Antibody Fv substitutions against CsrA

The target was the translational regulator CsrA: MLVLSRKNNESIMLGKDIEIKILGIEDGKVKLGIEAPKDVEIYRKEIYLEIQEENKAASEQKQDWSQLKGLFTKK

Starting Fv, with heavy (HC) and light (LC) chains each numbered sequentially: VH: QVQLQQPGTDLVKPGASVKLSCKASGYFINNLALHWVKQRPGQGLEWIGNIDFYDGDINQNEKFKNKATLTVDKSSSTAYMHLSSLTSEDSAVYYCAIDLTSTLYWGQGTTLTVSS VL: DIVMTQSQKFMSTSVGDRVSVTCKASQNIGRHVAWYQQKPGQSPKALIYSASRRDSGVPDRFTGSGSGTDFTLTISDVQSEDLTEYFCEQTGFLLWTFGGGTKLEIK

Computed backbone of the complex, before any changes:
């Protein structure tokens, strides 16, 4: 695991197209600004895990998952 | 696909309060922040603030600190903006918008008219 | 607060021309600029994000450029439907701010 320290309004780059910026640090909370191409999926981990559980349930019910994934990946 | 529903118009008297609503629908709305933007006739856009559907966290323009109060009802996926002590300066179109990876997707706006 | 300045409120152009709308930030904001189009009576529509990336479904004639403090939206081969208003927005710092807008008019 790479470990970096950043102050308010400082950033890290993931490759050349993704920037994560520290917008605020207070009360045990870090506010992140994330600039990325629209085809990069960005979720809170908790929401990502919910998506994975819904994918599993939809697959077991033999639903057409590709239609739902289009909604997630574009917006 | 995410959709935003706002009432088209609201007419109120000076000194009153109003609660504007924005209902969001679509998948994963709890991953989104909802923004409010004011546009007075013939003027530009002014960011009021945002509120996170996930935990109710707020970032707000200090100009509106004593004018606007932002809330969400997570169970109905509805954001609210309460505007107090209304004056003619509050007459504007109020947009809600959601942050969809680097850009905003805008509702149709509510035209608020503050008049005797 | 970061002030976004669009120095020209109105610009005259003709169908088929090339026009550039400018936006200047009061401090370095990197590439954290979005551009929006707003037609009369409609809500804003996203055109450009991250200074130069086109939003989905936006025609190739719309291009964004710049970084730091100076940003440009260029419209090549102007169409009649492009004769409307354009706003820049900074998204790099909390308290997001918009430019004052630039209206493109028929010459």
């Amino acid at each position: 695991m790479l470990v970096l320290s950043r102050k308010n309004n400082e950033s890290i780059m993931l490759g050349k197209d993704i920037e994560i910026k520290i917008l605020g640090i207070e009360d045990g909370k870090v506010k992140l600004g994330i600039e990325a191409p629209k085809d990069v999926e960005i979720y809170r981990k908790e929401i990502y895990l919910e998506i994975q559980e819904e994918n599993k349930a939809a697959s077991e019910q033999k639903q057409d998952w590709s239609q739902l994934k289009g909604l997630f990946t574009k917006k | 696909q995410v959709q935003l529903q706002q009432p088209g118009t609201d007419l109120v008297k000076p000194g009153a309060s109003v609660k504007l609503s924005c209902k969001a629908s679509g998948y994963f709305i709890n991953n989104l922040a909802l923004h409010w933007v004011k546009q007075r006739p013939g003027q530009g856009l002014e960011w009021i603030g945002n509120i996170d559907f996930y935990d109710g966290d707020i970032n707000q323009n200090e100009k509106f600190k004593n004018k606007a109060t932002l809330t969400v009802d997570k169970s109905s996926s509805t954001a609210y903006m309460h505007l107090s002590s209304l004056t003619s300066e509050d007459s504007a179109v109020y947009y809600c918008a959601i942050d969809l990876t680097s850009t905003l997707y805008w509702g149709q706006g509510t035209t608020l008219t503050v008049s005797s | 607060d970061i002030v976004m300045t669009q120095s020209q409120k109105f610009m005259s152009t003709s169908v088929g021309d090339r026009v550039s709308v400018t936006c200047k930030a009061s401090q370095n904001i990197g590439r954290h600029v979005a551009w929006y189009q707003q037609k009369p009576g409609q809500s804003p529509k996203a055109l450009i994000y991250s200074a130069s990336r086109r939003d989905s479904g936006v025609p190739d004639r719309f291009t964004g450029s710049g970084s730091g403090t100076d940003f440009t939206l260029t419209i090549s081969d102007v169409q009649s439907e492009d004769l409307t208003e354009y706003f820049c927005e900074q998204t790099g710092f909390l308290l997001w701010t918009f430019g004052g807008g630039t209206k493109l008019e028929i010459k």

All structures and effects on binding described here were computed, not measured.

1. The first step combined HC T101Q and LC H32F. HC Thr101 had rested against target Lys38, and LC His32 had hydrogen-bonded to target Glu19 and Glu35. The pair raised predicted affinity and became the reference, the design on which further substitutions were made. HC Gln101 reached target Ile42 and the Pro37 backbone, while LC Phe32 lay against target Glu19, Lys21 and Glu35. Broader packing at either site may have outweighed the lost hydrogen bonds.

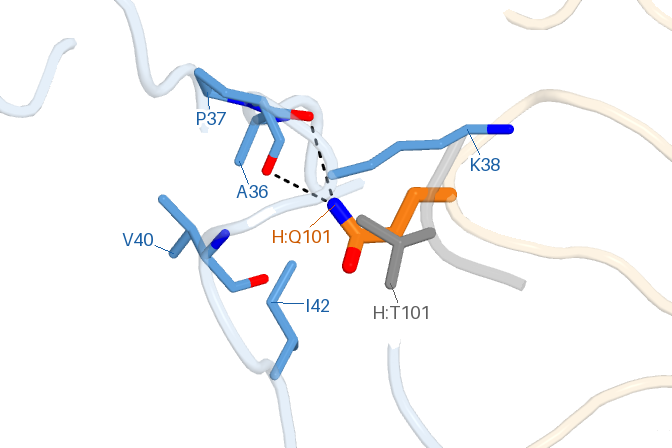
HC T101Q beside target Pro37, Lys38 and Ile42, with the old side chain gray, the new one orange and target residues blue. Throughout, dashed lines are the polar contacts of just the one model drawn; the text counts only contacts that most of the models share.

2. Next came HC F28Y, Y54F and D55G with LC G92Y. HC Phe28 and Tyr54 had both touched target Ile47, HC Asp55 had paired with target Lys29, and the LC Gly92 backbone had bonded to target Lys21. Predicted binding afterwards was weaker, and the reference stood. The new rings all made contact, but HC Gly55 lost its salt bridge and HC Asp57 released target Lys31. Poorer charge pairing was a likely cost.

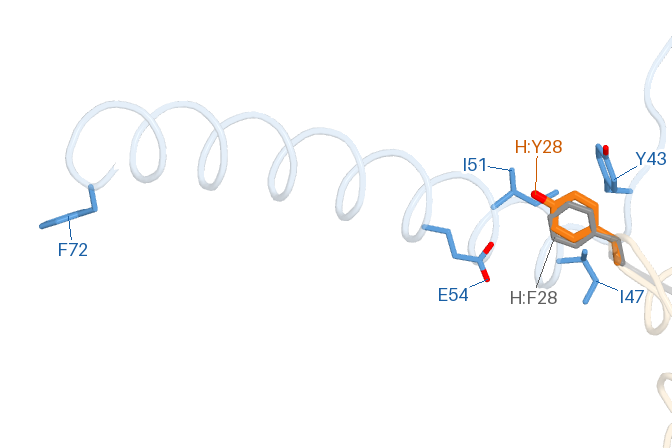
HC F28Y with target Tyr43, Ile47 and Ile51.

3. HC Y27I and D52N accompanied LC Y49Q and S50M. HC Tyr27 had no stable partner, whereas HC Asp52 had paired with target Arg44, LC Tyr49 had covered target Pro37 and Lys38, and LC Ser50 had bonded to target Glu35. The set was expected to weaken binding greatly and was dropped. HC Asn52 offered only a hydrogen bond, LC Gln49 disengaged, and LC Met50 kept only packing. These losses probably added up.

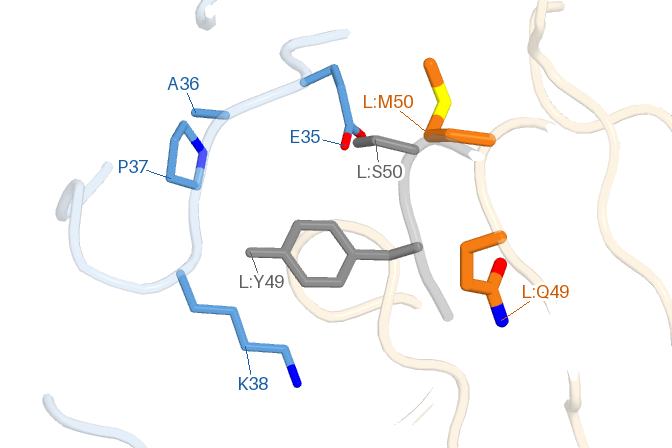
LC Y49Q and S50M with target Glu35, Pro37 and Lys38.

4. This step made HC F28Y, S102G and T103S plus LC T91S. The three HC residues had touched, respectively, the target's patch around Ile47, its Glu35 and its Lys38; LC Thr91 had no lasting contact. The substitutions raised computed affinity and entered the reference. HC Tyr28 touched target Tyr43 and Ile51, HC Ser103 kept the Lys38 hydrogen bond, and HC Gly102 lost the one to Glu35. The contacts did not explain the gain.

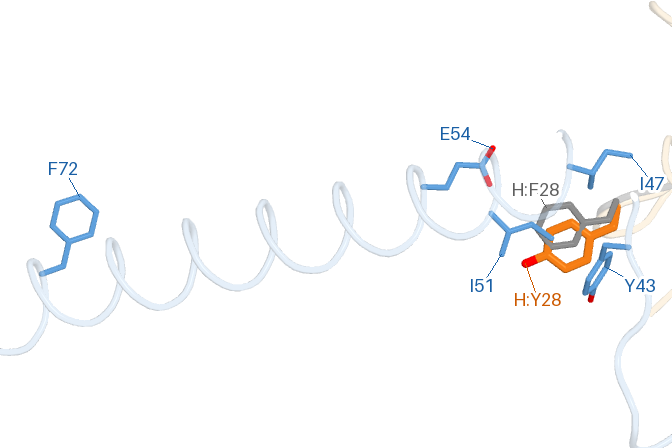
HC F28Y among target Tyr43, Ile47, Ile51 and Glu54.

5. HC D55E and I58E joined LC Y49D and G92Y. HC Asp55 had paired with target Lys29, HC Ile58 had grazed target Lys31, LC Tyr49 had covered target Pro37 and Lys38, and LC Gly92 had bonded to target Lys21. Modelled binding was much weaker, so none was kept. LC Asp49 formed a salt bridge with target Lys38 but sat near target Glu35, suggesting that repulsion compounded the loss of the ring.

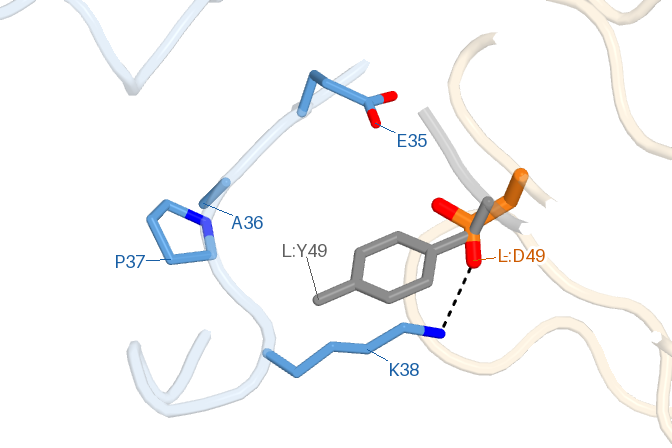
LC Y49D with target Glu35, Pro37 and Lys38.

6. The substitutions were HC N31F, L100G and Q101S with LC L94I. HC Asn31 had bonded to the target backbone at Ile42 and Arg44, HC Leu100 to target Lys38, and HC Gln101 to the target backbone at Pro37 and Val40. LC Leu94 had touched target Leu23 and Lys31. The set was expected to weaken binding and was discarded. LC Ile94 preserved its contacts, but most of those hydrogen bonds vanished, the likelier cause.

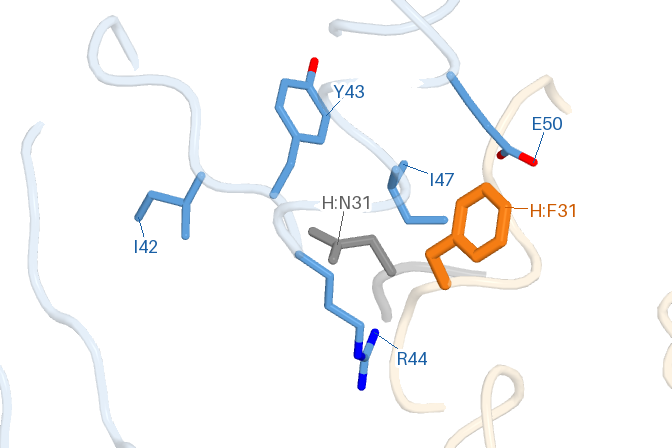
HC N31F with target Ile42, Arg44 and Ile47.

7. HC Y27F and L100Y came with LC R31W and D55S. HC Leu100 and LC Asp55 had both held target Lys38, while the other two residues had made little contact. The combination sharply lowered predicted affinity and was set aside. The pose shifted, with HC Phe27 meeting target Leu68 and HC Tyr100 lying against target Lys38. LC Ser55 could not replace the salt bridge to that lysine, which may have mattered.

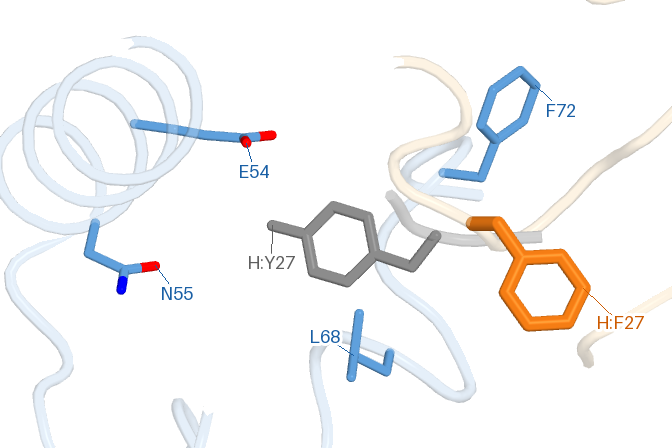
HC Y27F with target Leu68 and Phe72.

8. This step introduced HC N31R, Y54R, I58D and Q101R. HC Asn31, Tyr54 and Gln101 had lined the target between Pro37 and Ile47, and HC Ile58 had brushed target Lys31. Computed binding was much weaker, leaving the reference unchanged. No reliable pose emerged, so new contacts were unknown. Three added arginines may have been too much bulk and positive charge near target Lys38 and Arg44.

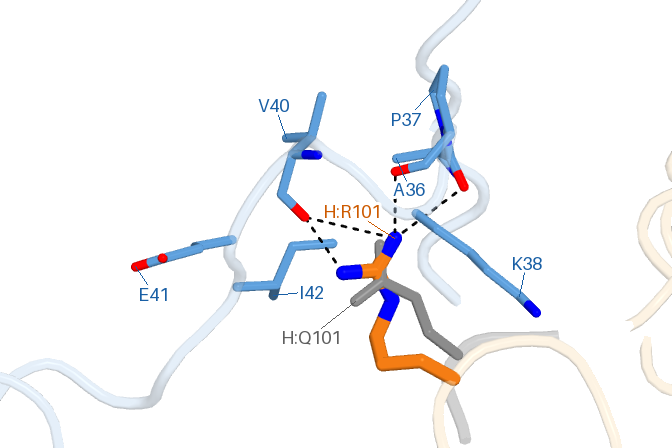
HC Q101R with target Pro37, Lys38 and Ile42.

9. HC Y54Q, D57W and Q101Y were combined with LC F32E. In order, the old residues had engaged target Arg44 and Ile47; Lys29 and Lys31; Pro37, Val40 and Ile42; and Glu19, Lys21 and Glu35. The set was expected to weaken binding greatly and was dropped. The Fv could not be placed with confidence. Removing an acid from two target lysines and adding one beside two target glutamates were plausible causes.

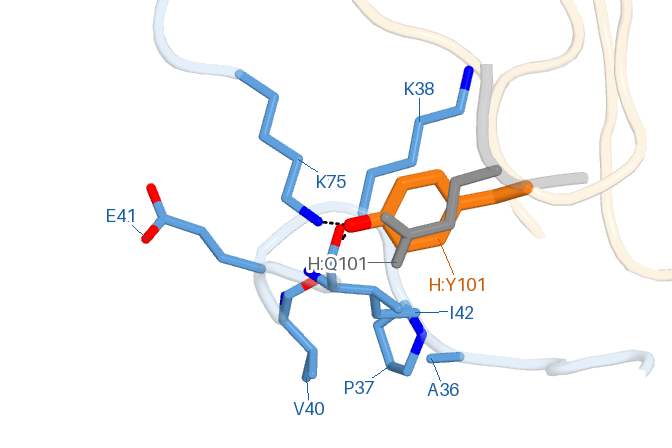
HC Q101Y with target Pro37, Val40 and Ile42.

10. HC L100Y and S103L replaced two residues that had hydrogen-bonded to target Lys38. They lowered predicted affinity and were not retained. HC Tyr100 leaned on the lysine, while HC Leu103 scarcely reached it. HC Tyr105 gained a hydrogen bond there, apparently too little to offset those lost.

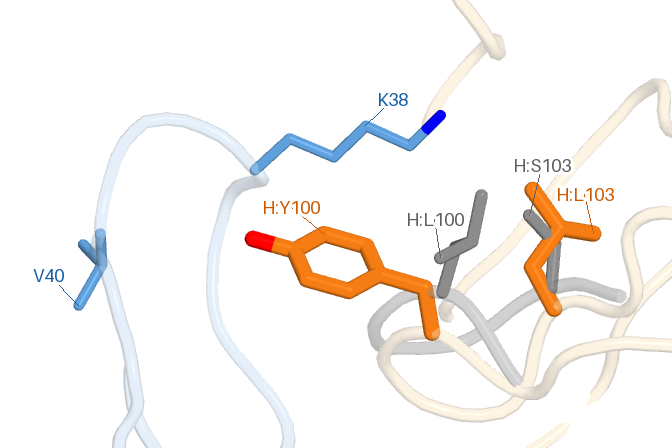
HC L100Y and S103L with target Lys38 and Val40.

11. HC N31F accompanied LC F32Y, R53K and L94P. HC Asn31 had held the target backbone, LC Phe32 had covered target Glu19, Lys21 and Glu35, LC Arg53 had paired with target Asp17, and LC Leu94 had touched target Leu23 and Lys31. Predicted binding was much weaker, and the reference stood. The pose was too uncertain to read, though losing the asparagine's hydrogen bonds or constraining a loop with proline could have contributed.

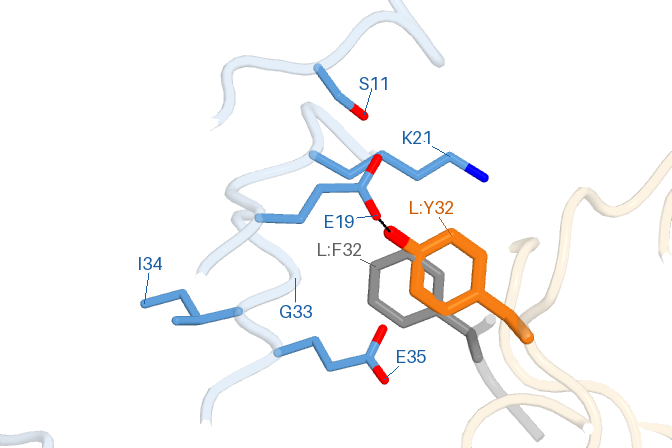
LC F32Y with target Glu19, Lys21 and Glu35.

12. Next were HC L32Y, F53L and Q101T with LC D55E. HC Leu32 and Phe53 had made little or no contact, HC Gln101 had bonded to the target backbone, and LC Asp55 had paired with target Lys38. The set was expected to improve binding and became the reference. LC Glu55 kept the salt bridge, and the restored HC Thr101 bonded to target Lys38 through its backbone. HC Tyr28 gained packing against target Ile47 and HC Asn31 another bond to target Arg44, so their loop may have settled better.

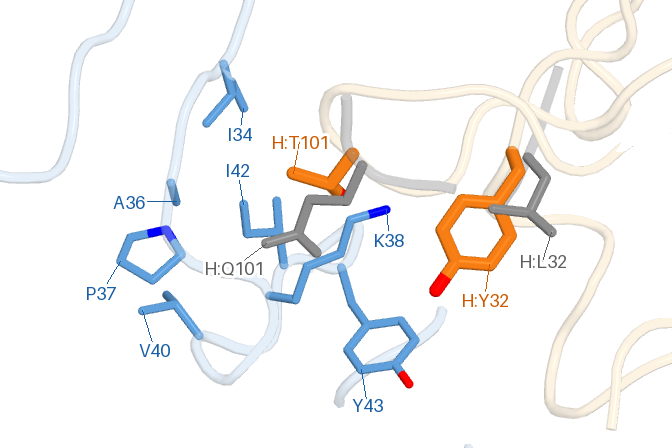
HC Q101T and L32Y with target Lys38, Ile42 and Tyr43.

13. This step made HC Y54R, D57E, L100W and G102A. The old residues had respectively touched target Arg44 and Ile47, Lys29 and Lys31, Lys38, and, faintly, Glu35. The substitutions lowered computed affinity and were discarded. Those contacts all survived, and HC Arg54 added a salt bridge to target Glu50, so the contacts left the decline unexplained.

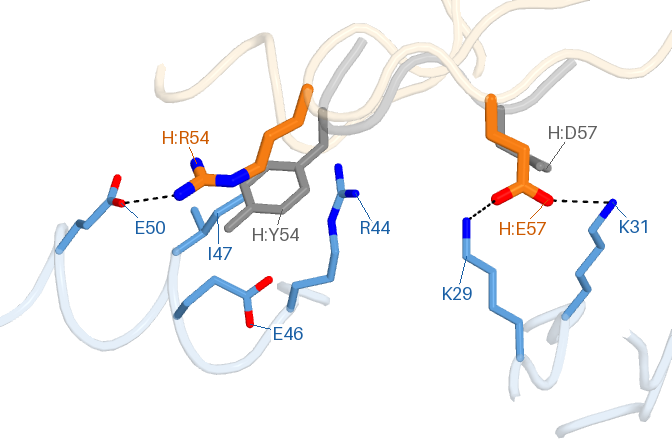
HC Y54R and D57E with target Lys29, Lys31, Arg44 and Glu50.

14. HC Y27A, Y32E and Y54D joined LC L94D. HC Tyr27 and Tyr32 had only skimmed the target, HC Tyr54 had covered target Arg44 and Ile47, and LC Leu94 had touched target Leu23 and Lys31. Modelled binding was much weaker, so none was kept. LC Asp94 paired with target Lys31, but HC Asn59 lost its bond there and HC Asp54 hardly reached target Arg44. Lost aromatic packing may have contributed.

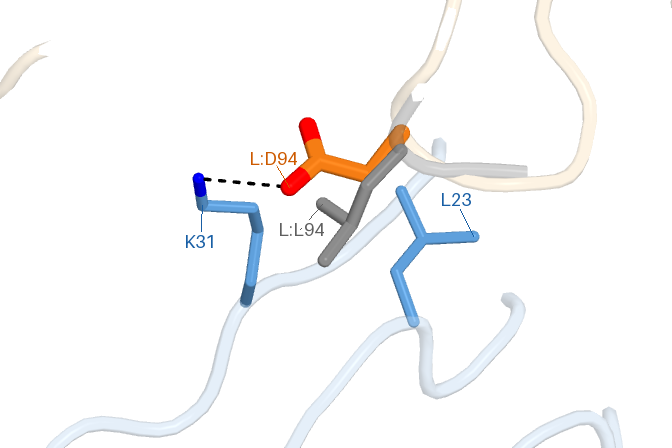
LC L94D with target Leu23 and Lys31.

15. HC N31F was paired with LC F32K. HC Asn31 had held the target backbone at Ile42 and Arg44, and LC Phe32 had covered target Glu19, Lys21 and Glu35. The pair was expected to weaken binding greatly and was dropped. LC Lys32 formed salt bridges with both glutamates, but HC Phe31 kept just one backbone bond, and HC Ser103 and LC Tyr49 lost their bonds to target Lys38. The new charge pairs apparently could not compensate.

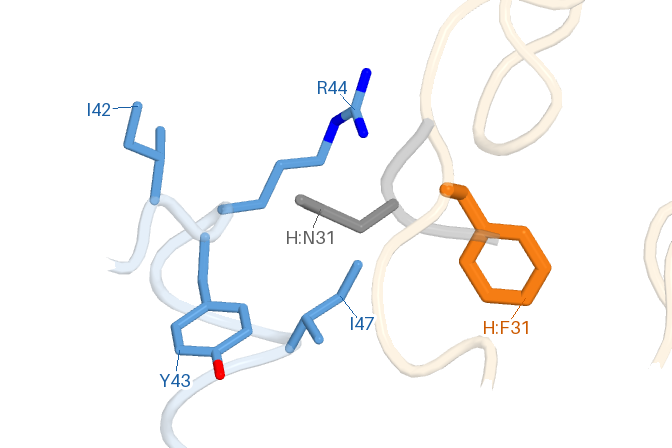
HC N31F with target Ile42, Tyr43 and Arg44.

16. The substitutions were HC N30H, Y32D, G102N and S103T. Of the old residues, only HC Ser103 had made firm contact, a hydrogen bond to target Lys38. The set lowered predicted affinity, and the reference stood. HC Thr103 kept that bond, HC Asn102 engaged target Glu35 and Ala36, and HC Asp32 lost only faint contacts. Nothing here clearly accounted for the decrease.

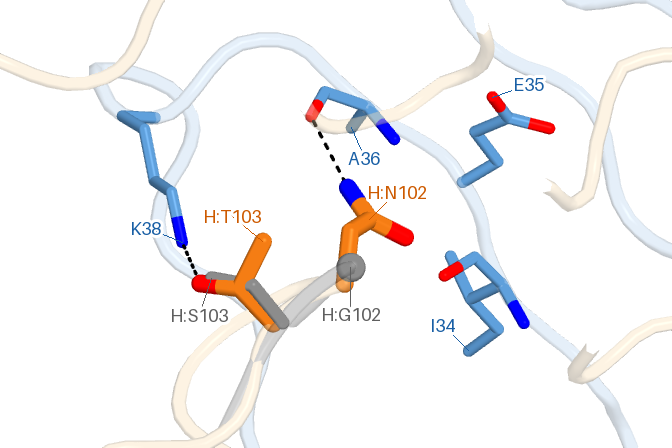
HC G102N and S103T with target Glu35, Ala36 and Lys38.

17. HC L100T came with LC R31E, R53G and L94E. HC Leu100 had bonded to target Lys38, LC Arg31 had grazed target Glu35, LC Arg53 had engaged target Asp17 and Pro37, and LC Leu94 had touched target Leu23 and Lys31. Computed binding was weaker, and the set was discarded. LC Glu94 paired with target Lys31 as HC Asp57 released it, while LC Gly53 and Tyr49 both lost target Pro37. A looser hold on that loop probably hurt.

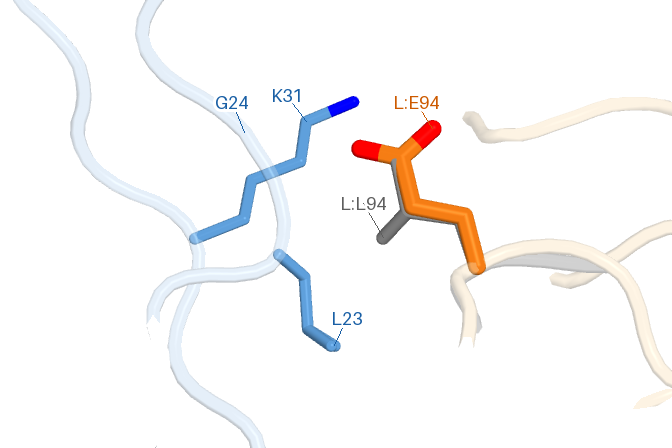
LC L94E with target Leu23 and Lys31.

18. HC N30K, I58T and S103N accompanied LC Y49W. HC Asn30 and Ile58 had been peripheral, HC Ser103 had bonded to target Lys38, and LC Tyr49 had held target Pro37 and Lys38. The set was expected to weaken binding and was not kept. LC Trp49 lay against target Glu35 and Lys38 without the tyrosine's hydrogen bond, and HC Asn103 only brushed the lysine. Reduced hydrogen bonding there was a likely cause.

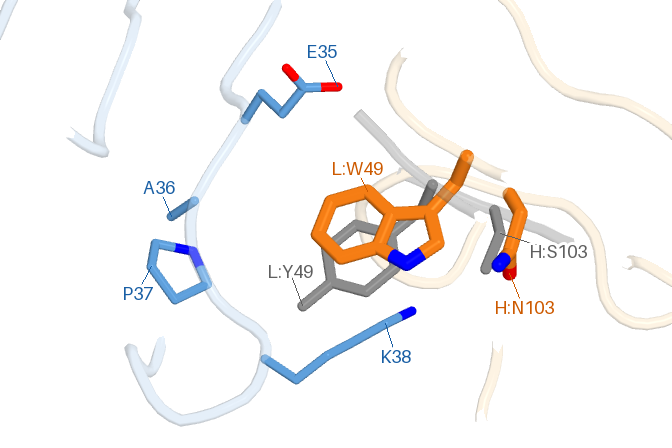
LC Y49W and HC S103N with target Glu35, Pro37 and Lys38.

The best design was the reference from step 12: VH: QVQLQQPGTDLVKPGASVKLSCKASGYYINNYALHWVKQRPGQGLEWIGNIDLYDGDINQNEKFKNKATLTVDKSSSTAYMHLSSLTSEDSAVYYCAIDLTGSLYWGQGTTLTVSS VL: DIVMTQSQKFMSTSVGDRVSVTCKASQNIGRFVAWYQQKPGQSPKALIYSASRRESGVPDRFTGSGSGTDFTLTISDVQSEDLTEYFCEQSGFLLWTFGGGTKLEIK

It carried HC F28Y, L32Y, F53L, S102G and T103S with LC H32F, D55E and T91S, HC position 101 having returned to threonine. It was predicted to bind far better than the starting Fv, with a confidently modelled interface.

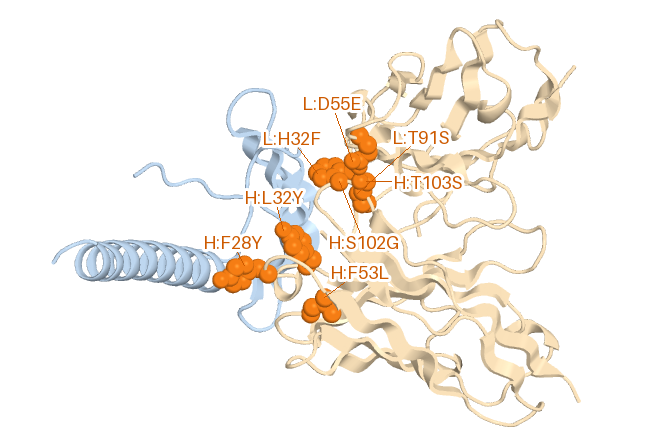
The final complex, with the target pale blue, the binder pale orange and side chains that differ from the start as orange spheres.

The predictions favored surrounding target Pro37 and Lys38 with an acid at LC 55, a small hydroxyl side chain at HC 103, backbone hydrogen bonds from HC 100 and 101, and tyrosine at LC 49. They also favored asparagine at HC 31 against the target backbone, and aromatic rings at HC 28 and HC 54 near target Ile47 and at LC 32 over target Glu19, Lys21 and Glu35. Charge pairs linked HC Asp52 to target Arg44, HC Asp57 to target Lys29 and Lys31, and LC Arg53 to target Asp17, while hydrophobic LC Leu94 covered target Leu23.

Because substitutions always came in groups, these single-position preferences remained inferences. The predictions disfavored every set that replaced HC Asn31, HC Tyr54, HC Leu100, LC Tyr49 or LC Leu94, and argued against trading existing packing and hydrogen bonds for new salt bridges.